# An antibody Fv against a Neglectibacter metal-dependent transcriptional regulator

The surface covered by this antibody Fv was a mostly helical face of a metal-dependent transcriptional regulator from Neglectibacter. On one side, a helix presented two methionines, an arginine, a glutamate and a glutamine before running into a short loop. Beside it lay a second helical stretch rich in charged residues, with a helix near the C-terminus at the edge of the site.

Target sequence: MDLLQAGGGNLDKEGFYTLKGYTMMEHGLITSSMEDYLEMICRMSEQSKVVRISSLAQALHVKPPSASKMAGNLRAQELIEFPRYGYITLTPMGKKLGEYLVQRHETIGRLLCLINGTQDELEEVEKIEHFLSPRTVLNIRKFLEQQEKK

Starting Fv: VH: EVQLVQSGAEVKKPGESLKISCKGSGYTSEGLVVGWVRQMPGKGLEWMGTIYITYNLITYSEKFKVQVTISADKSISTAYLQWSSLKASDTAMYYCARIIRPLDSPAILPMAYWGQGTLVTVSS VL: DIVMTQTPLSLSVTPGQPASISCRSSQSLVDSDGDSALHWYLQKPGQSPQLLIYKASDRASGVPDRFSGSGSGTDFTLKISRVEAEDVGVYYCSQTLQPPITFGQGTKVEIK

Structure prediction before any mutation:
């Protein structure tokens, strides 16, 4: 499988994504749990250059051994760097996928809040976000942007 | 409408503790994301730290992480900035600001709305 | 840390004339999507800062079109096409590409 060099990583506002990252999601190589962890690591990396396992476990309300095991899974998929005595950092592919996962979460949340007339739909977003394709998420975003310009 | 309301001005003596608040309204699905910013008298703006209230995710500037504590109460959409022992050099205006991502740019984190500020004066 | 440098630090402008403020970063502010993580704020006298421009060139809601932002990479400019009395205050650039979030020193704009 020759997915490592596809695309070259040029993402634009039209919602292009890395072929490898999205292919991995479509083929089930990244579980819903791995997506939740990667999304959180991305949010934590926005405010700190490094991510500690203890902080990640706290943020996800899990025990540190569970967080360490999942970090190992993410490392095996080359989404993070996680040396034995170091901190978690995102790889370039992990960063791009993590940013997509954050965008997916916000886009779905905004749609649900709009159609339900509410200000918080976190629980429902978390239930459904793993099942929407990148294409559908992009189209939802475009729809929302069109509604805001009216 | 998104609004941030901060607690009122404080006059304190060195060594006293203090906790100031920032209450938000008008959530997005990410919840309230608050940055704390210090402005010393006649000076510019300094980022102190950020809290994602939904996840209780707190990040400090290295300059401030041993000087203050950032916390929140999710049930009332309120962030806090706290000192255990104030110094005269803590005299400043303290702002909270709400970070809101543009939908098309998830890595962009502007401070879209700002509270009115809390003036903290620490003098003998 | 990314250092943000503004020039000039003070600017005196005749009403109705243009003004231009420069912001330079110590490294590129372009994110993985090609967007610039550079924002402009105005702090009017006695007021909180307010967001004017985000992503280098996008005006925040309610900001008059006489304000425009441009630039990419390390060099950014805020322009006011016709300065009005209400535009006086201190203008700050800021980056959110990577922590810590950093601000420029500020540019004080006054009417002469």
């Amino acid at each position: 499988m020759d997915l490592l060099q596809a695309g070259g990583g040029n993402l634009d506002k039209e919602g292009f994504y890395t072929l490898k990252g999205y292919t991995m999601m479509e083929h089930g190589l990244i579980t819903s749990s791995m997506e939740d962890y990667l999304e959180m690591i991305c949010r934590m990396s926005e405010q700190s250059k490094v991510v500690r396992i203890s902080s990640l476990a706290q943020a996800l309300h899990v025990k540190p051994p569970s967080a360490s095991k999942m970090a190992g899974n993410l490392r095996a998929q080359e989404l993070i760097e996680f040396p034995r005595y170091g901190y978690i950092t995102l790889t370039p592919m992990g960063k791009k996928l993590g940013e997509y996962l954050v965008q997916r979460h916000e886009t779905i949340g905004r749609l649900l809040c709009l159609i339900n007339g509410t200000q918080d739909e976190l629980e429902e977003v978390e239930k459904i976000e793993h099942f929407l394709s990148p294409r559908t998420v992009l189209n939802i975003r475009k729809f929302l942007e069109q509604q805001e310009k009216k | 409408e998104v609004q941030l309301v901060q607690s009122g001005a404080e006059v304190k003596k060195p060594g006293e503790s203090l906790k100031i608040s920032c209450k938000g309204s008008g959530y997005t699905s990410e919840g309230l994301v608050v940055g704390w910013v210090r402005q010393m008298p006649g000076k510019g703006l300094e980022w102190m730290g950020t809290i994602y209230i939904t996840y209780n995710l707190i990040t400090y500037s290295e300059k401030f992480k041993v000087q203050v504590t950032i916390s929140a109460d999710k049930s009332i959409s309120t962030a806090y900035l706290q000192w255990s022992s104030l110094k005269a050099s803590d005299t400043a205006m303290y702002y909270c600001a709400r970070i809101i991502r543009p939908l098309d740019s998830p890595a962009i984190l502007p401070m879209a709305y700002w509270g009115q500020g809390t003036l903290v004066t620490v003098s003998s | 840390d990314i250092v943000m440098t503004q020039t000039p630090l003070s600017l005196s402008v005749t009403p109705g004339q243009p003004a231009s403020i420069s912001c330079r970063s110590s490294q590129s502010l372009v994110d993985s999507d090609g967007d610039s993580a550079l924002h402009w704020y105005l702090q009017k006298p006695g007021q909180s800062p307010q967001l004017l421009i985000y992503k280098a060139s996008d005006r925040a809601s309610g900001v008059p079109d006489r304000f425009s932002g441009s630039g990419s990479g390390t060099d950014f400019t805020l322009k006011i096409s016709r300065v009005e009395a209400e535009d006086v205050g201190v203008y700050y650039c800021s980056q959110t590409l990577q922590p810590p979030i950093t601000f420029g020193q500020g540019t004080k704009v006054e009417i002469k």

All structures here were predicted, and every outcome came from a model's assessment of the interface, with no experimental confirmation. Each candidate was made from and compared with the baseline, meaning the best design up to that point. Binder residues are marked heavy or light, and numbering is sequential along each chain rather than following an antibody scheme.

## Heavy CDR-H2 and CDR-H1 around target R43

The first candidate, heavy Y52→F, underperformed the starting design in silico. In CDR-H2, the tyrosine had rested against target Q47 and hydrogen-bonded to target E46. With phenylalanine, the Fv could not be placed reliably on the target. Since the replacement kept the ring and removed only the hydroxyl, the lost bond to the glutamate was the likely cost.

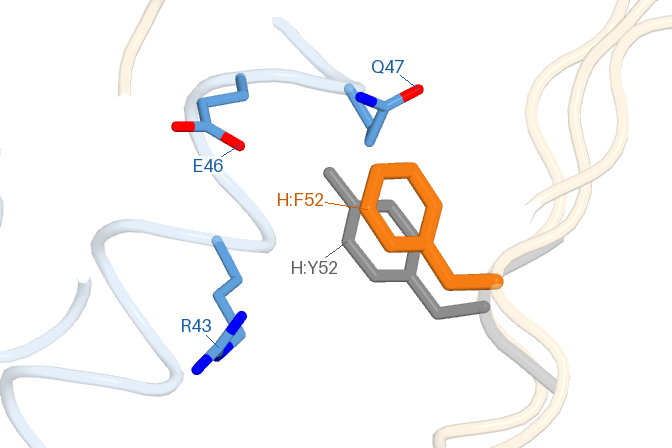
Heavy Y52→F is shown with the old side chain in gray, the new one in orange, and target R43, E46 and Q47 in blue. Dashes in these pictures mark polar contacts in a single prediction; the discussion ignores those that don't recur across predictions.

With heavy L57→G, computed binding went down sharply. This CDR-H2 leucine had lain against target R43 and M44, and the glycine candidate gave no dependable pose. A leucine suits a methionine and the aliphatic stem of an arginine, so removing it probably uncovered a nonpolar patch. Glycine may also have loosened the loop.

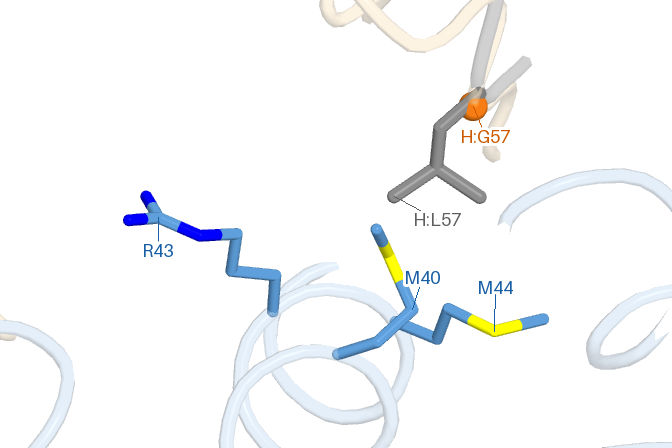
Heavy L57→G is laid onto the earlier design's pose, beside target M40, R43 and M44.

Next door, heavy N56→S was predicted to be deleterious. The asparagine had made no consistent contact with the target, and the serine candidate's placement was uncertain, so the contacts did not explain the result. An indirect role in shaping CDR-H2 was one possibility.

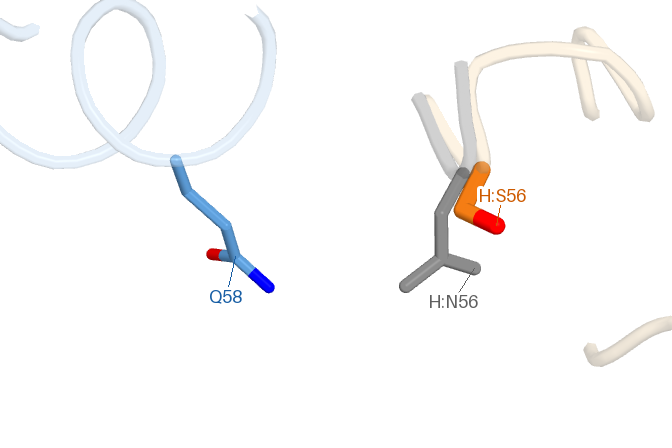
Heavy N56→S is shown with target Q58.

In CDR-H1, heavy E30→A was expected to reduce affinity. The glutamate had touched both target R43 and E106, forming a salt bridge with the first while sitting close to the negative charge of the second. Alanine could offer neither the salt bridge nor the same reach, and no convincing complex emerged. Relieving the repulsion apparently did not make up for shortening the side chain. The starting design remained the baseline.

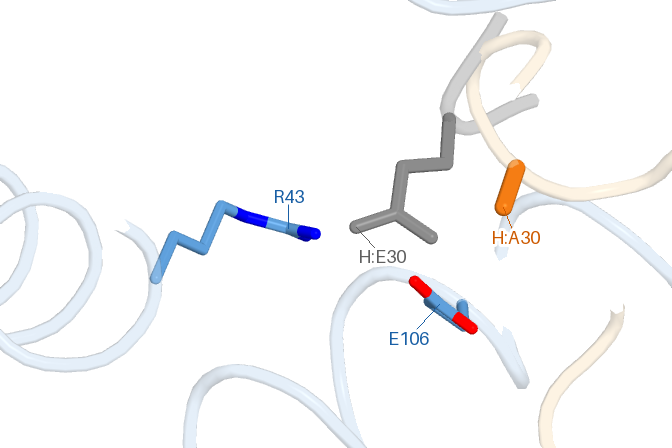
Heavy E30→A is shown with target R43 and E106.

## The helix end at target Q47

Light P99→G outperformed the baseline in silico and was carried forward. The CDR-L3 proline had sat against target E46, Q47 and S48, where the helix gave way to a loop, whereas glycine only grazed these residues and target K49. Elsewhere, heavy Y52 gained a hydrogen bond to the backbone of target R43, heavy Y55 also bonded to that arginine, and heavy L103 reached target E145. Heavy E30 no longer rested on target R43 or E106. The benefit may have come from this resettling of the heavy chain, since the glycine itself made so little contact.

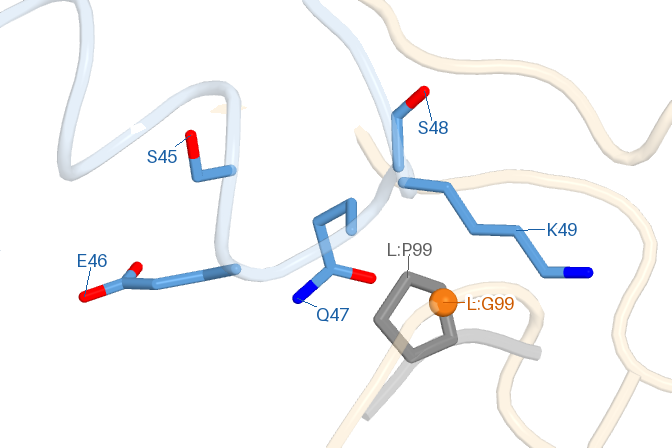
Light P99→G is shown with the target stretch from S45 to K49.

Heavy T50→D was predicted to be roughly neutral and was not kept. The CDR-H2 threonine had both hydrogen-bonded to and leaned on target Q47, which aspartate scarcely reached. Heavy Y52 shifted its packing from target Q47 to E46, and both recently gained bonds to target R43 disappeared. In exchange, heavy T59 bonded to target K49 and light S32 met target K95, so gains and losses plausibly cancelled.

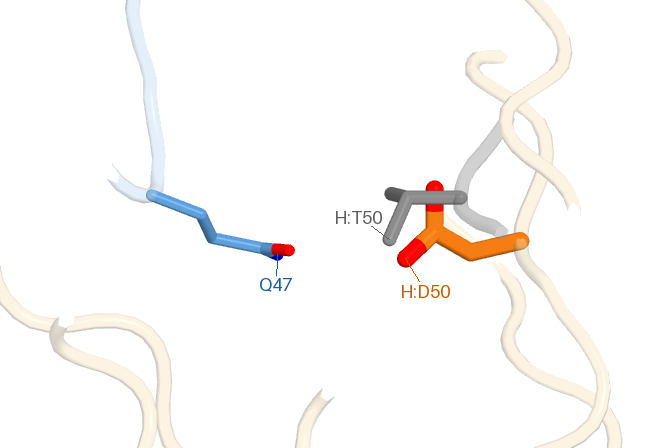
Heavy T50→D is shown with target Q47.

Combining heavy G31→Y with heavy T50→H sent computed binding far down. The CDR-H1 glycine had no regular target partner, while the threonine had held target Q47, and the candidate lacked a trustworthy pose. Both replacements added a ring where a small residue had been. Crowding was a reasonable guess, but it could not be assigned to either position.

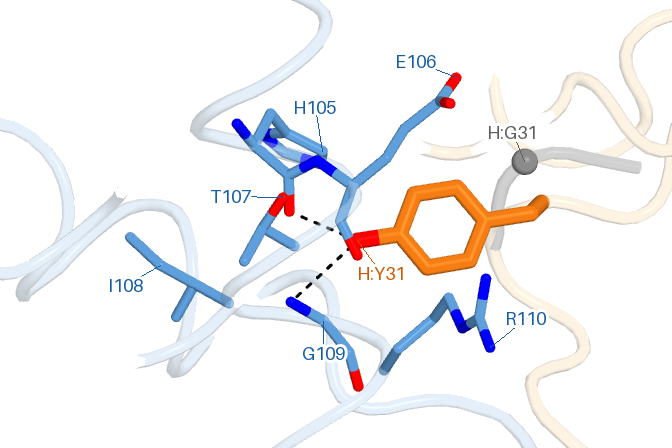
Heavy G31→Y is shown with the target stretch from H105 to R110.

The candidate carrying heavy T50→N and heavy T59→Q underperformed in silico by a wide margin. Both CDR-H2 threonines had contacted target Q47, and the new complex was too uncertain to interpret. The longer amides could still form hydrogen bonds in principle, but may have fitted around the glutamine less well than compact, branched threonines. Their separate effects were unknown, and the baseline stood.

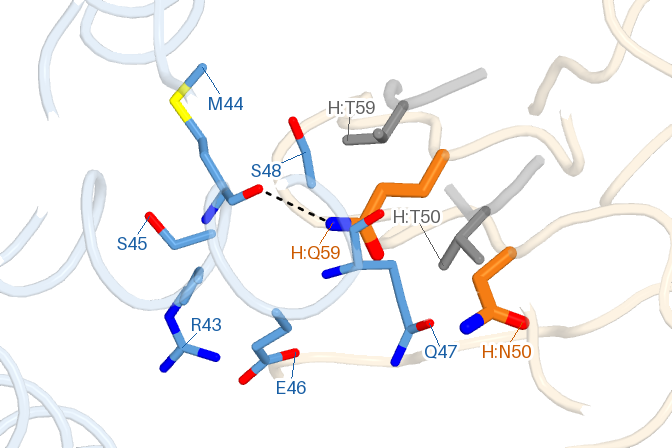
Heavy T50→N and heavy T59→Q are shown with the target stretch from R43 to S48.

## The acidic helix bearing target E99 and E106

Heavy E30→R together with light D33→W was expected to enhance affinity, and both entered the baseline. Each old side chain had faced its own charge: heavy E30, by now resting on target H105, lay near target D120, and light D33 in CDR-L1 lay near target E14 and E99. The arginine only brushed target E106. The tryptophan spread over target F16, E99 and Y100 and hydrogen-bonded to the glutamate, while light S32 lost its own bond to that residue.

In CDR-H3, heavy D104 gained contact with target R141, and heavy L103 drew away from target R110 and E145. Removing two repulsive carboxylates and adding a broad aromatic surface offered a plausible explanation, although neither replacement could be credited alone.

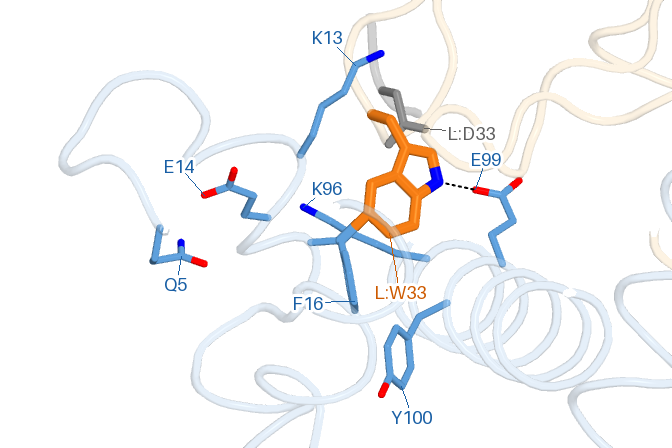
Light D33→W is shown with target residues including E14, F16, K96, E99 and Y100.

Heavy S29→D paired with heavy R101→K was predicted to be strongly deleterious. In CDR-H1, the serine's contact with target R110 became a salt bridge from the aspartate. In CDR-H3, the arginine had bridged target E46 and E106 while lying against target V102 and E106. Lysine kept only the bridge to target E46 and stayed close to the positive charge of target R43. Light S32 regained its bond to target E99.

A guanidinium group can span two carboxylates more readily than a lysine amine can, which might account for the loss. A penalty from the aspartate could not be excluded, and neither replacement was retained.

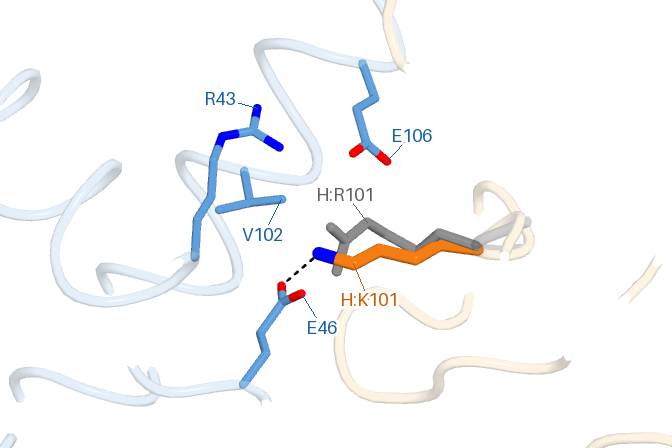
Heavy R101→K is shown with target R43, E46, V102 and E106.

## CDR-H3 and CDR-L3 across the site

Computed binding went down steeply with heavy L109→A. This CDR-H3 leucine had pressed against target E46, and the alanine candidate had no well-defined placement. The effect was large for a residue with one target partner. The leucine may have held that glutamate in position for heavy Y52 and heavy R101, or supported its own loop.

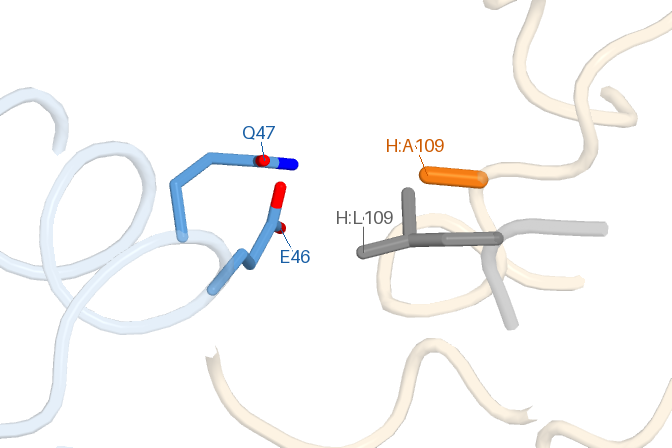
Heavy L109→A is shown with target E46 and Q47.

Light G99→P, a return to the starting residue, was predicted to be beneficial and became part of the baseline. The glycine had by then formed a backbone-to-backbone hydrogen bond with target E46. Proline traded it for contact along target E46, Q47, S48 and K49, its ring plausibly complementing the helix end. The opposite replacement had been favored before heavy R30 and light W33 were present, so the preference seemed to depend on the rest of the interface. The contacts did not fully explain the reversal.

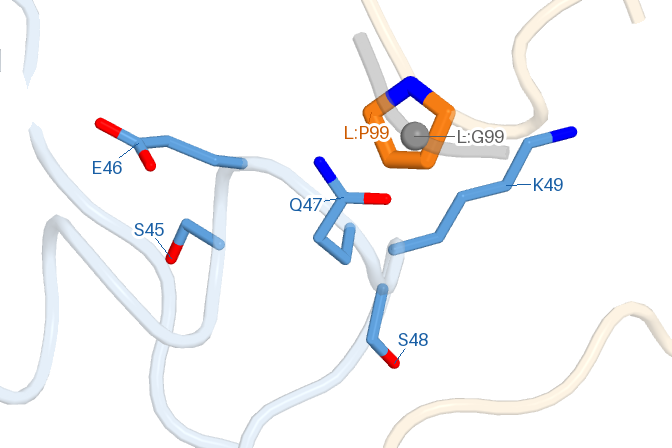
Light G99→P is shown with target S45, E46, Q47, S48 and K49.

Heavy P106→Q was expected to reduce affinity greatly. The CDR-H3 proline had nestled against target E99 and Q103, whereas glutamine made only glancing contact with those two and with target E14 and R141. Heavy R101 lost its packing against target E106, as did heavy D104 against target R141. There were gains too: heavy R30 left target R110 for L122, heavy L103 met target E145, and the backbone of heavy S105 bonded to target Q103. Such scattered changes suggested that the proline had set the loop's shape as well as supplying a compact contact.

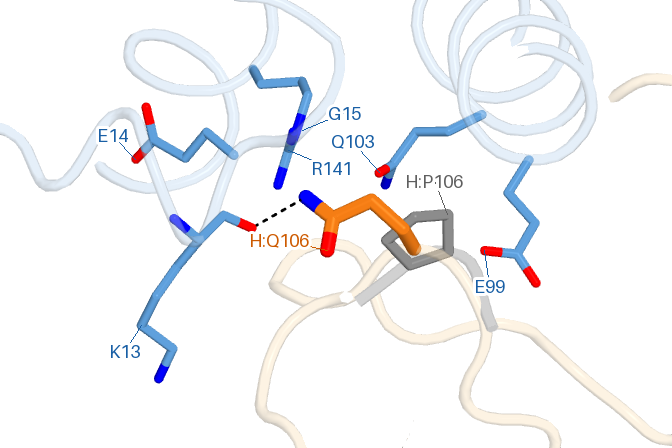
Heavy P106→Q is shown with target residues including E14, E99, Q103 and R141.

## CDR-H1 and the light-chain contacts

Heavy R30→S with light P99→S underperformed the baseline in silico. The arginine had lain along target E106, near the like charge of target R110, and its serine replacement hydrogen-bonded to that glutamate. Light S99 touched target Q47 and bonded to its backbone but gave up the proline's wider coverage. Heavy Y52 lost its bond to the target R43 backbone, and heavy A107 left target E99, to which light S32 bonded again. The new hydrogen bonds apparently did not repay the lost contact surface, though the two replacements could not be separated.

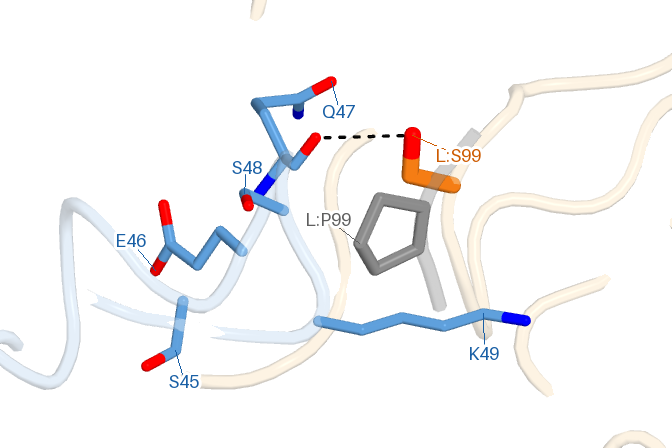
Light P99→S is shown with the target segment from S45 to K49.

With heavy Y27→H and light W33→F, computed binding went down. In CDR-H1, tyrosine and histidine alike just skimmed target Q119. The tryptophan had covered target Y17, E99 and Y100 and bonded to the glutamate, while phenylalanine, smaller and lacking a ring NH, merely rested on target E99. Light S32 picked up a bond to that residue, but heavy R101 lost its salt bridge to target E106. The contacts pointed toward the light-chain replacement without isolating it, and the baseline was unchanged.

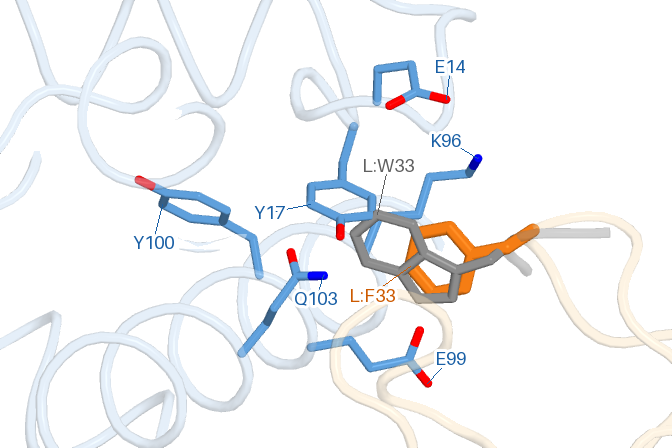
Light W33→F is shown with target residues including Y17, K96, E99 and Y100.

## The interface as a whole

The best design was the baseline reached with light G99→P. It far outperformed the start in silico and had a confidently predicted interface. Because the proline had been restored, it differed from the start only by heavy E30→R and light D33→W.

Final Fv: VH: EVQLVQSGAEVKKPGESLKISCKGSGYTSRGLVVGWVRQMPGKGLEWMGTIYITYNLITYSEKFKVQVTISADKSISTAYLQWSSLKASDTAMYYCARIIRPLDSPAILPMAYWGQGTLVTVSS VL: DIVMTQTPLSLSVTPGQPASISCRSSQSLVDSWGDSALHWYLQKPGQSPQLLIYKASDRASGVPDRFSGSGSGTDFTLKISRVEAEDVGVYYCSQTLQPPITFGQGTKVEIK

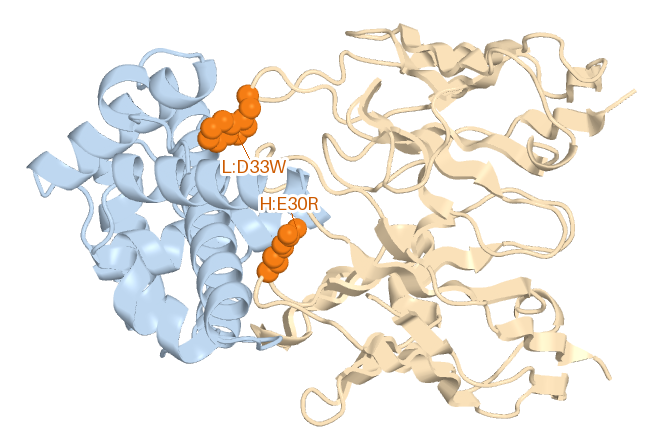
The final complex is shown with the target in pale blue, the binder in pale orange, and the side chains that differ from the start as orange spheres.

Along the target helix from M40 to Q47, the predictions favored close packing combined with well-placed hydroxyls. That meant leucine at heavy 57 against target M44, tyrosine at heavy 52 and leucine at heavy 109 on target E46, and compact threonines at heavy 50 and 59 around target Q47. Aspartate was tolerated at heavy 50. At light 99, proline was preferred over glycine only in the design that carried heavy R30 and light W33.

On the acidic side, they favored arginine at heavy 101 spanning target E46 and E106, proline at heavy 106, arginine at heavy 30, and a large aromatic hydrogen-bond donor at light 33 beside target E99 and Y100. Of these four, only the proline's value was tested on its own. The predictions argued against trimming heavy L57 or L109, removing the heavy Y52 hydroxyl, or assuming that a residue without steady contacts, such as heavy N56, was free to change. More tentatively, they disfavored placing carboxylates beside the target's own and exchanging broad packing for isolated polar bonds.